# A minibinder on a DUF4625 domain: reading an interface through its variants

The surface in question lies on a DUF4625 domain-containing protein from a Bacteroidota bacterium. Two of its strands form the middle of the site, one through Asp89, Arg90 and Phe91, the other through Asn110 to Leu113. Loops surround them. Phe51, Leu85, Pro86 and Phe117 offer greasy surface, while Asp74, Asp87, Asp89 and Arg90 bring charge.

The target sequence: MHKLTLYIAGSVQLLLLLFTSSCQSDDMNFVYPVEPEILSVEVSPLQVQEFSDSLLFTISYRDGDGDIGWPEGDSLPLYIKDIRLPDADRFFISPQAPLGSQISIEGQLNVHLPNTFRLGTGSQEITRFEVWLTDRAGHQSNVVLTEEVVIYE

The binder was a 93-residue minibinder. At the start, its Ser8 and Gln9 met target Asp87, a row of aliphatic side chains covered the greasy loops, and Tyr83 and Ile89 lay across the central strands.

The starting binder: RRLIFSRSQVVILSQGKVIVLLLDDEDITVEDGEEREISARDRDGNEYNLTVEVEDGEASKVTLRNLDTDEELDAELLGGERYFSEDYIDDAQ

Predicted starting complex, target first:
């Protein structure tokens, strides 16, 4: 009884200390979680001729602390993975909020994939794309799978 | 300006064939005005040298050499290079 009571009391005190520190550091009101979230992805058109047509991805997102994008082009935080291919294509995003700010944001990215192609010899192929992004703190968003795209000869 | 290849894939068009290449080395960069020879393999394990010349931040000439047959062919990059924002992404609204 005494050992259990002391353990519970010790845990409550530690928890209270953590709460008071967290409360002071968490006085900022974030509208959204600090992890980035992709709300939707539209790919268009849904039927394309290989070598001739490109694809447009319209990506809606939100982020609680606004750390989406980088001031330099070498940090390619947006991923679009054709499910036929082993890896994703990667894209630059400029900062979507002022650097050093901690504000909740939402926005839309329009991303062009310039080349379409079949991998096989059939008259058409169907693919889908997985889309995700990372923030400057290294958080990865949810992964969104697009509708089917038909790539014809 | 420069081209940066991820360690993952490059997609090539040569003589009407689309070839997916997996690069042997990581984080390959070809600077503007340079030419670089890049070791790669297709999904069947065939070995290639991909030679890329860069001018004005774009691939001005691409050549694919099959190391088993010694055949060297002109090629075109279709994808797998890292994409820079001003050419491919509009800023968020």
């Amino acid at each position: 009884m005494h050992k259990l009571t002391l353990y519970i009391a010790g845990s409550v005190q530690l928890l209270l200390l953590l709460f008071t520190s967290s409360c002071q550091s968490d006085d900022m009101n974030f509208v959204y979680p600090v992890e980035p979230e992709i709300l939707s992805v539209e790919v268009s058109p849904l039927q394309v001729q290989e070598f001739s047509d490109s694809l447009l991805f319209t990506i809606s997102y939100r982020d609680g602390d606004g750390d989406i994008g980088w001031p330099e082009g070498d940090s390619l935080p947006l991923y679009i993975k054709d499910i036929r291919l082993p890896d994703a294509d990667r894209f630059f995003i400029s900062p979507q909020a002022p650097l050093g700010s901690q504000i909740s944001i939402e926005g839309q990215l329009n991303v062009h994939l310039p080349n379409t192609f079949r991998l096989g010899t059939g008259s058409q192929e169907i693919t889908r794309f997985e889309v995700w992004l990372t923030d400057r703190a290294g958080h990865q968003s949810n992964v969104v799978l697009t509708e089917e795209v038909v790539i014809y000869e | 300006r420069r081209l940066i290849f991820s360690r993952s894939q490059v997609v090539i068009l040569s003589q009407g064939k689309v070839i997916v290449l997996l690069l042997d080395d990581e984080d390959i960069t070809v600077e503007d005005g340079e030419e670089r020879e890049i070791s790669a393999r297709d999904r069947d394990g065939n070995e290639y040298n991909l030679t890329v010349e860069v001018e004005d931040g774009e691939a001005s000439k691409v050549t694919l050499r099959n190391l088993d047959t010694d055949e060297e062919l002109d090629a075109e990059l279709l994808g797998g290079e890292r994409y820079f924002s001003e050419d491919y992404i509009d800023d968020a609204q």

No change in binding described here was measured; the structures and the outcomes alike were computed. Each variant was compared with the working design, meaning the best one so far.

## 1. L22M and Y88L

Leu22, on a binder strand, lay against target Pro86. Tyr88, in a loop, rested on Pro114 and shared a backbone-to-backbone hydrogen bond with His112. The paired mutations were expected to leave affinity for the target about the same, so the working design stayed as it was. Met22 kept Pro86, whereas Leu88 only grazed Asn110 and Val111. Leucine is greasy like the tyrosine ring, though smaller, which may be why the swap was tolerated.

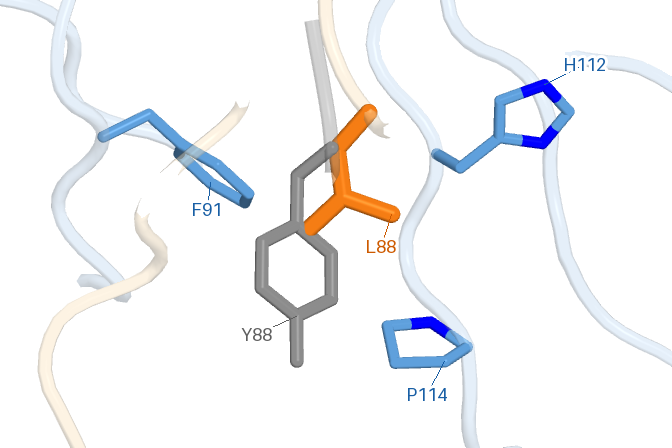
Y88L in close-up, with the old side chain in gray, the new one in orange and target residues Phe91, His112 and Pro114 in blue. These views use one predicted model apiece and draw its polar contacts as dashes; the discussion ignores those that don't recur across predictions.

## 2. L78P and D91G

The binder's Leu78 sat in a loop against target Asn115 and Phe117, its backbone hydrogen-bonded to Asn115. Asp91, on the last strand, hydrogen-bonded to Ser94. Bearing both substitutions, the binder was predicted to bind the target far less strongly, and the working design was kept. Pro78 now leaned on Phe51, and the whole binder shifted. Glycine has no side chain to replace aspartate's bond to Ser94, a likely part of the loss, but the two mutations were never separated.

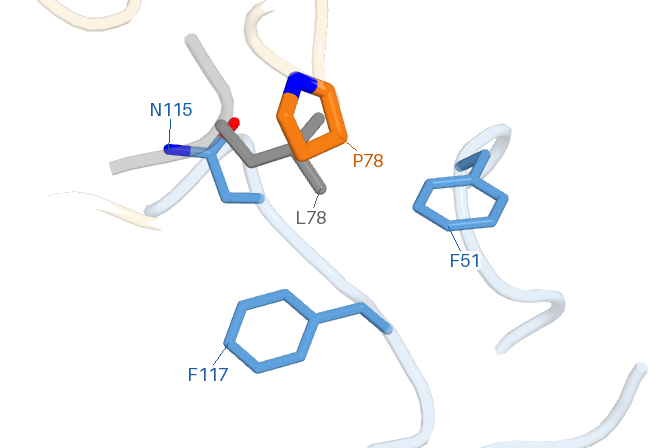
L78P in close-up, with target residues Phe51, Asn115 and Phe117.

## 3. R2E, L22M, L78F and Y83F

Binder Arg2 formed a salt bridge with target Asp74. Leu22 touched Pro86, and Leu78 held Asn115 and Phe117. Tyr83 was the busiest residue, covering Asp89, Phe91, Leu113 and Pro114 while its backbone paired with Arg90 and Phe92. The predicted call on this four-part variant was weaker binding relative to the working design, which went forward unchanged. Phe78 added Phe51 to its contacts, but Glu2 and Phe83 held nothing reliably. Glutamate near Asp74 probably brought repulsion in place of attraction; the share owed to each mutation is unknown.

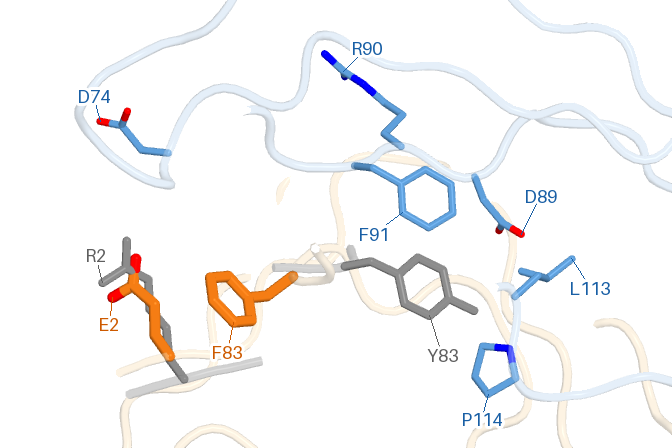
Y83F and R2E in close-up, with target residues including Asp74, Asp89, Arg90 and Phe91.

## 4. R82K and Q93Y

Arg82, on the binder's ninth strand, lay along target Leu76 but close to Arg90, a residue of the same charge. Gln93, near the end of the chain, had no lasting contact. Set against the working design, the variant had its predicted binding judged about equivalent, and it was not carried forward. Lys82 kept both the Leu76 contact and the awkward closeness to Arg90, and Tyr93 found no partner. Since lysine is also positively charged, little had changed at position 82. The salt bridge from Arg2 to Asp74 disappeared too, without a predicted penalty.

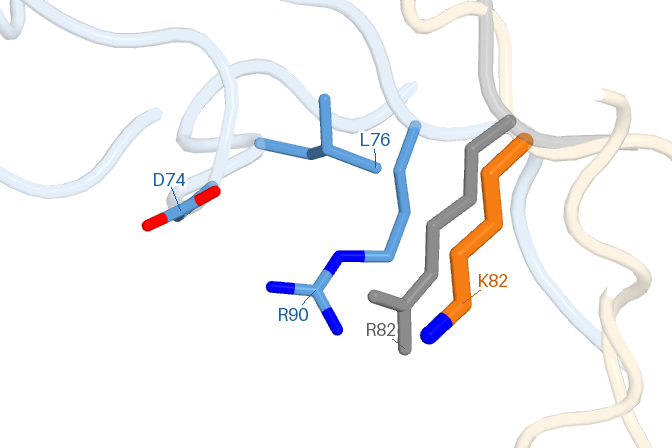
R82K in close-up, with target residues Asp74, Leu76 and Arg90.

## 5. L77M and I89W

Leu77 made only slight contact with target Asn115. Ile89, on the binder's last strand, pressed against Phe91 and Val111. Per the model, binding moved neither clearly up nor down, and the working design remained in place. Met77 behaved like its predecessor. Trp89 lost both of its partners and brushed Ser94 and Pro95 as the binder shifted. Tryptophan is much larger than isoleucine and may not have fitted the old position. Why the lost contacts cost nothing in the prediction, the model does not show.

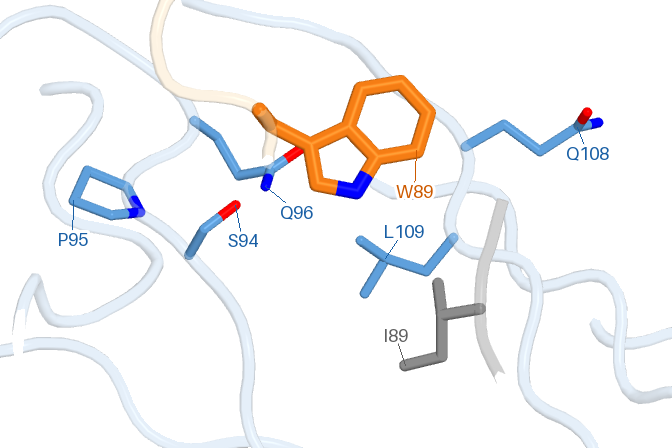
I89W in close-up, the old binder laid onto the new pose, with target residues including Ser94, Pro95 and Leu109.

## 6. R2K, I4L, L77V and L78F

Arg2 again began with its salt bridge to target Asp74, which Ile4 also touched lightly. Leu77 skimmed Asn115, and Leu78 held Asn115 and Phe117. Upon these four mutations, the complex was predicted to form less readily, and the working design was retained. Lys2, Leu4 and Val77 ended without dependable contacts. Phe78 kept its predecessor's partners and gained Phe51. Lysine preserved the charge at position 2 but not the salt bridge, and the contacts do not settle which change mattered most.

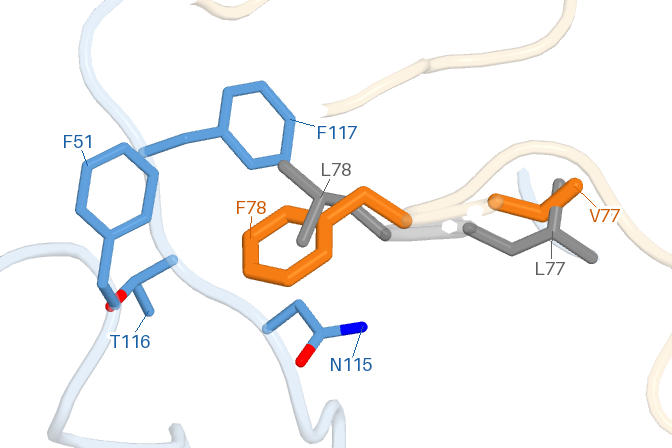
L78F and L77V in close-up, with target residues Phe51, Asn115, Thr116 and Phe117.

## 7. S8T and E81K

Ser8, on the binder's second strand, touched and hydrogen-bonded to target Asp87. Glu81, on the ninth strand, had no settled contact. Together, the mutations were expected to raise affinity for the target, and this variant became the working design. Thr8 kept a hydrogen bond to Asp87 and added one from its backbone. Lys81 came lightly against Asp89 and Arg90. With Asp87 and Asp89 nearby, exchanging a negative side chain for a positive one probably helped, though the pair was not separated.

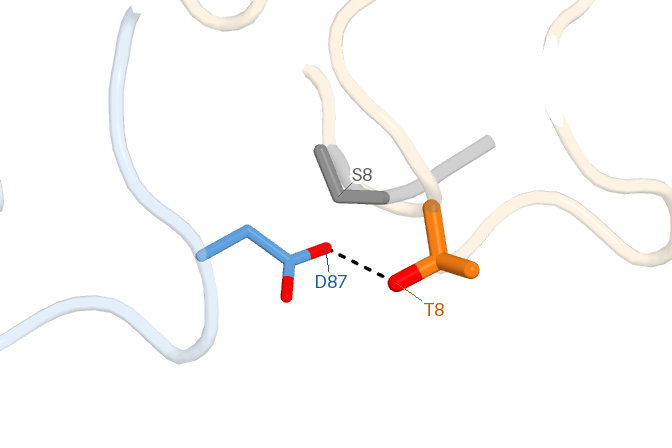
S8T in close-up, with target residue Asp87.

## 8. I12L, Q15D, L22D and I89V

In the new working design, Ile12 and Gln15 had no stable target contact, and Leu22 made only light contact with target Pro86. Ile89 covered Phe91 and Val111. Bearing all four substitutions, the binder was predicted to bind more strongly, and it was carried forward. Leu12 reached Phe51, and Val89 kept its partners while adding Leu109. Asp15 and Asp22 touched nothing firmly. Elsewhere, Val10 gained Leu85 and Phe117 as Gln9 let go of its contacts. More greasy surface against greasy surface is a plausible reason, with credit shared among the four.

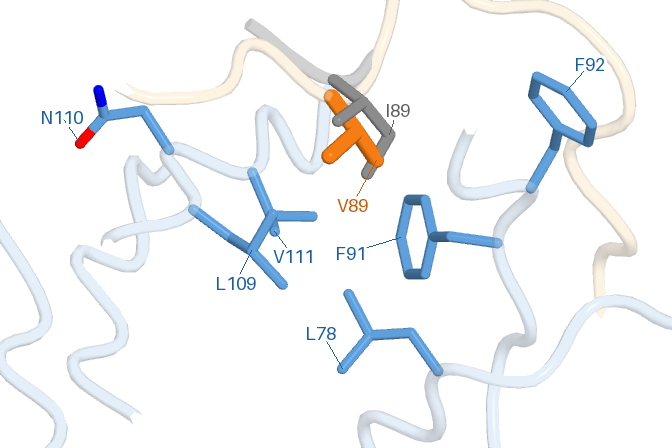
I89V in close-up, with target residues including Phe91, Leu109 and Val111.

## 9. S6F and Y88V

Binder Ser6, in a loop, skimmed target Asp87. Tyr88 covered Phe91 and Pro114 and paired its backbone with His112. The predicted call was much weaker binding relative to the working design, which stayed in place. Phe6 moved onto Arg90, and Val88 touched Phe91 and Val111. The backbone hydrogen bonds of Lys81 to Asp89 and Arg90 were lost. Y88L had also given up the Pro114 and His112 contacts, with no clear predicted cost, so the loss at 88 is probably not the whole story. The bulk of Phe6 may have disturbed its surroundings.

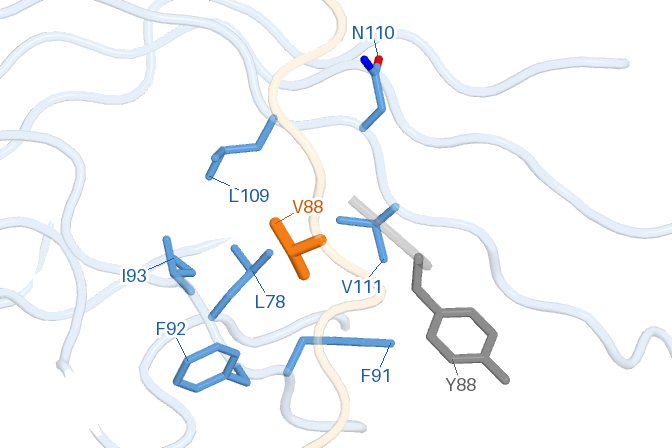
Y88V in close-up, the old binder laid onto the new pose, with target residues including Phe91, Asn110 and Val111.

## 10. K81D and S85F

Lys81 held target Asp89 and Arg90 through backbone hydrogen bonds. Ser85, in a loop, lightly touched Phe92. When the variant was compared with the working design, its predicted binding was judged far worse, and it was set aside. Asp81 lay against Asp87, negative beside negative, while Phe85 landed on Leu76. Tyr83 also lost its contact with Asp89 and its backbone pairing with Arg90. Charge repulsion at position 81 is the likeliest reason, though S85F may have contributed.

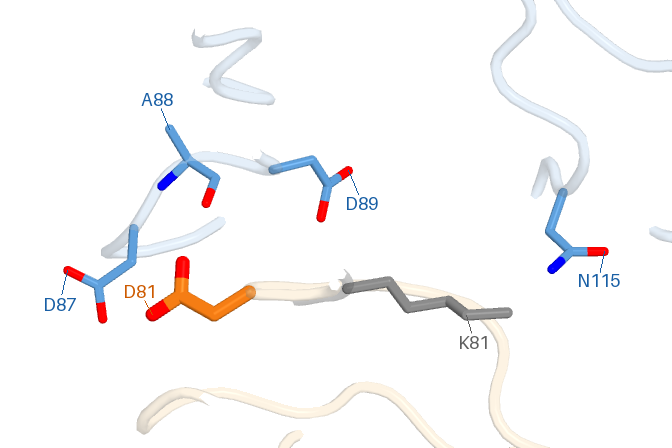
K81D in close-up, with target residues Asp87, Ala88, Asp89 and Asn115.

## 11. G79S and R82Q

Gly79, in the loop before the ninth strand, made slight contact with target Asp89 and Phe117. Arg82 still lay on Leu76, close to the like-charged Arg90. Per the model, binding after the two mutations moved upward, and the variant became the working design. Ser79 added a light touch on Leu85. Gln82 kept Leu76 without the positive charge, and relief from that repulsion is a reasonable inference. Thr8 lost its hydrogen bonds to Asp87, so those were evidently not essential to the predicted gain.

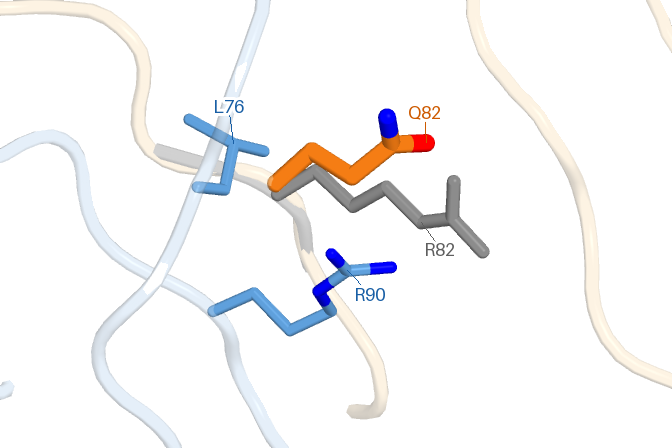
R82Q in close-up, with target residues Leu76 and Arg90.

## 12. K81V and V89L

Lys81 was again bonded through its backbone to target Asp89 and Arg90, and Val89 covered Phe91, Leu109 and Val111. Upon this double mutation, the complex was predicted to form less readily, leaving the working design unchanged. Val81 kept no lasting contact, and Leu89 retained only Val111 as the binder shifted. Thr8 regained its bonds to Asp87, but that did not rescue the prediction. Valine lacks the positive charge that suits this acidic neighborhood, which may explain part of the loss.

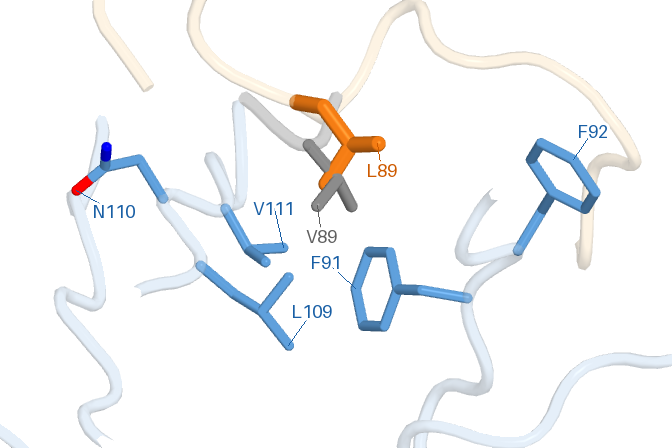
V89L in close-up, with target residues including Phe91, Leu109 and Val111.

## 13. R1Y and V20I

Arg1, at the start of the binder, skimmed target Gly73 and Asp74. Val20, on the third strand, brushed Leu119. The two mutations were expected to lower affinity for the target greatly, and the working design was kept. The binder now sat differently on the target: Ile20 lay against Pro86, and Tyr1 had no lasting contact. Tyrosine gave up a positive charge near Asp74, but with the placement so altered, the contacts cannot say which mutation was responsible.

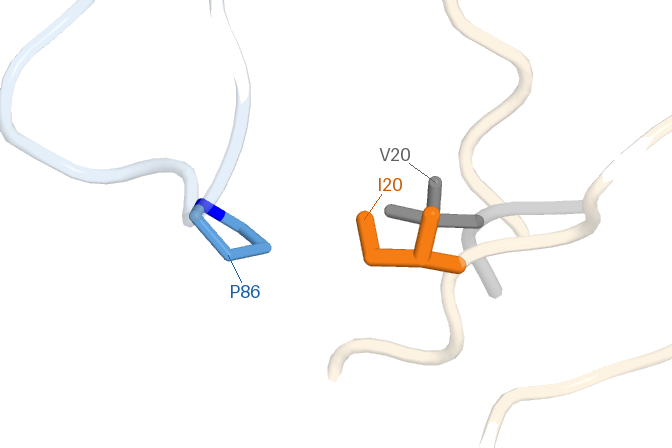
V20I in close-up, the old binder laid onto the new pose, with target residue Pro86.

## 14. L12M and Q93R

Leu12 lay on target Phe51. Gln93, idle at the start, now touched Gln96 and hydrogen-bonded to both its side chain and its backbone. Bearing these substitutions, the binder was predicted to bind less strongly, so it was not carried forward. Met12 still covered Phe51, whereas Arg93 lost Gln96 altogether. The missing polar contacts at position 93 offer the plainest explanation, although a poorer fit from methionine cannot be excluded.

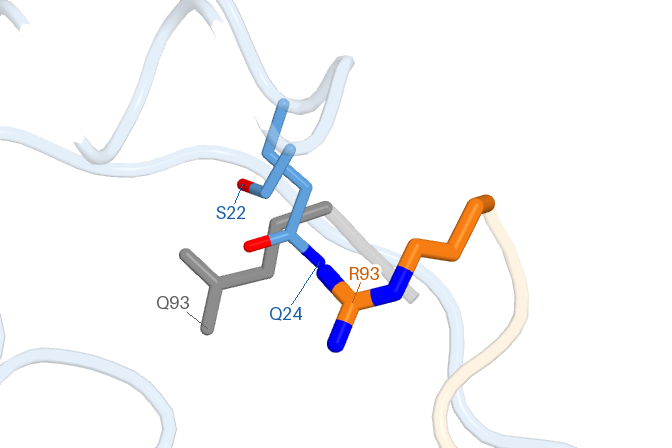
Q93R in close-up, the old binder laid onto the new pose, with target residues Ser22 and Gln24.

## 15. F84Y and Y88W

Phe84, in a loop, rested on target Leu76. Tyr88 held Phe91 and Pro114, with its backbone bonded to His112. The predicted call was binding about unchanged relative to the working design, which stayed as it was. Tyr84 moved to Phe92, while Trp88 spread over Glu72, Gly73, Phe92, Ile93 and Ser94. Both replacements were aromatic, which may have let new contacts offset the old ones as the binder shifted.

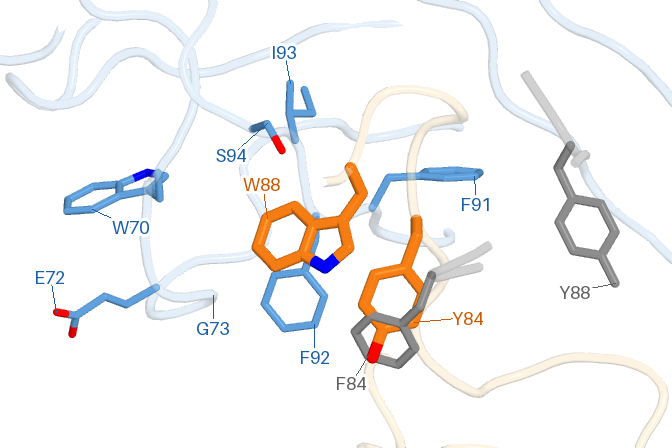
Y88W and F84Y in close-up, the old binder laid onto the new pose, with target residues including Glu72, Phe91, Phe92 and Ser94.

## 16. R1E, L78N, K81E and Q82K

Arg1 lightly touched target Gly73 and Asp74, and Leu78 held Asn115 and Phe117. Lys81 was backbone-bonded to Asp89 and Arg90, and Gln82 covered Leu76. Compared with the working design, this variant was judged far worse in predicted binding, and it was dropped. The model settled on no dependable arrangement, so no new contacts can be read. Glutamates at 1 and 81 would put negative charge near target aspartates, a plausible source of trouble, but four mutations came together.

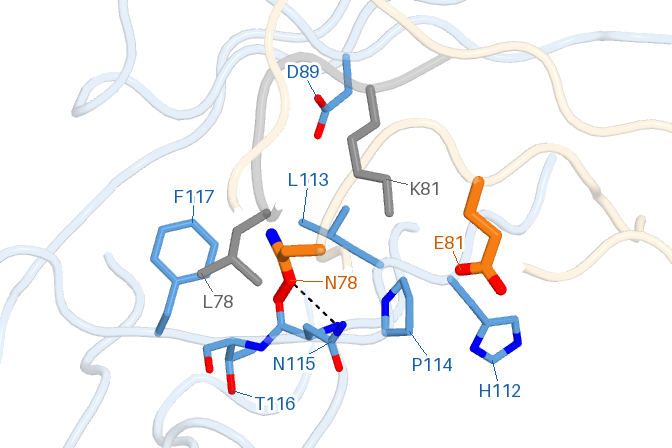
L78N and K81E in close-up, with target residues including Asp89, Asn115 and Phe117.

## 17. L78I and G80M

Leu78 kept its place on target Asn115 and Phe117, with a backbone hydrogen bond to Asn115. Gly80, two residues on, bonded through its backbone to Asp89. Per the model, binding moved sharply downward, and the working design was retained. Ile78 still touched Asn115 and Phe117 but lost the backbone bond. Met80 kept its bond and added Pro86 and Asp87. Methionine is far bulkier than glycine and may have pushed neighbors away: Thr8 lost Pro86, and Val10 lost Leu85.

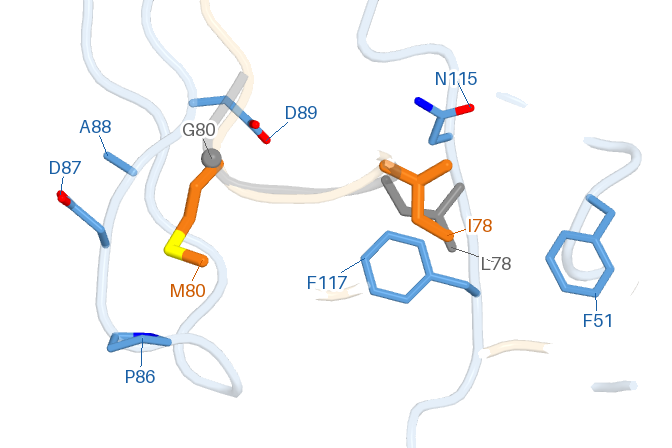
L78I and G80M in close-up, with target residues including Phe51, Pro86, Asp89 and Phe117.

## 18. V18I and Y83A

Val18, on the third strand, covered target Phe51. Tyr83 still spanned Asp89, Phe91, Leu113 and Pro114, its backbone paired with Arg90 and Phe92. Upon the two mutations, the complex was predicted to form far less readily, and the working design stood. Ile18 kept Phe51, but Ala83 held nothing reliably, and the binder shifted. Alanine has no ring to cover that greasy patch, which probably accounts for much of the loss.

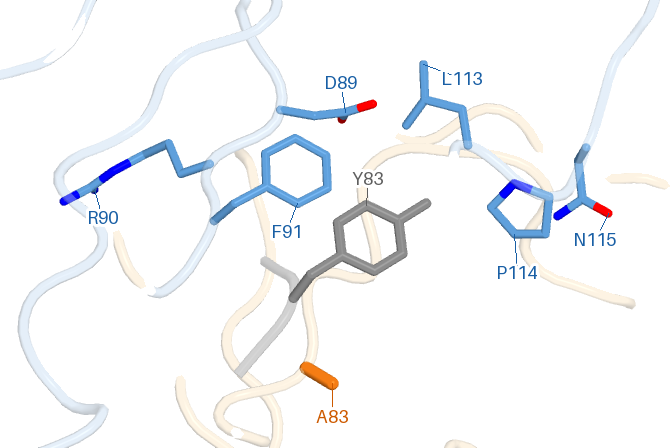
Y83A in close-up, with target residues including Asp89, Phe91, Leu113 and Pro114.

## The design that remained

The best design was therefore the one reached with G79S and R82Q. It also carried S8T, E81K, I12L, Q15D, L22D and I89V, and it was predicted to bind far more strongly than the starting binder.

The final binder: RRLIFSRTQVVLLSDGKVIVLDLDDEDITVEDGEEREISARDRDGNEYNLTVEVEDGEASKVTLRNLDTDEELDAELLSGKQYFSEDYVDDAQ

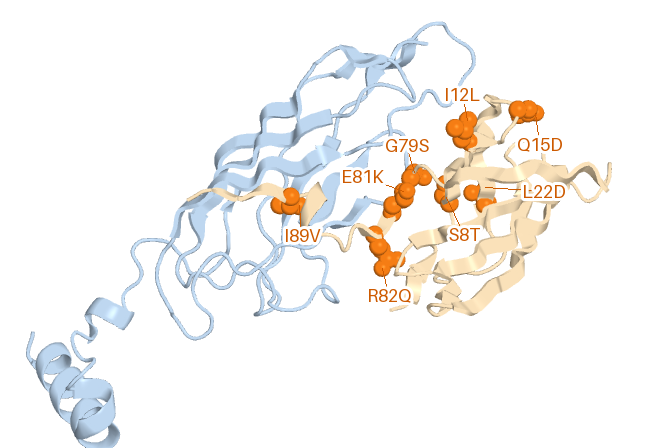
The whole final complex, with the target in pale blue, the binder in pale orange and the side chains that differ from the start as orange spheres.

## What this target wants from a binder

The predictions favor an aromatic, best kept as tyrosine, at binder position 83, over target Phe91, Leu113 and Pro114. Both variants that changed it did worse, though each carried other mutations. They also favor leucine at 78, beside Asn115 and Phe117: proline, phenylalanine, asparagine and isoleucine all appeared in losing combinations, never alone.

Small or medium greasy side chains suit positions 10, 12, 18 and 89, which cover Phe51, Leu85, Phe117 and the strand residues Phe91, Leu109 and Val111. Valine at 89 belonged to an improving set, while leucine there belonged to a weaker pair.

Charge deserves care. Lysine at 81 suits the neighborhood of Asp87 and Asp89; aspartate, glutamate and valine there all came with predicted losses. At 82, next to Arg90, a neutral glutamine looks preferable to a positive side chain. Glutamine at 93 can serve Gln96, and arginine did not replace it.

Some positions looked forgiving. Leucine and tryptophan at 88 passed without a clear change, although valine came in a much weaker pair. The early salt bridge from Arg2 to Asp74 could vanish without a predicted cost. What the predictions advise against is acid near the target's aspartates, and they give reason for caution about bulk at positions 6 and 80, where the evidence comes only from paired mutations.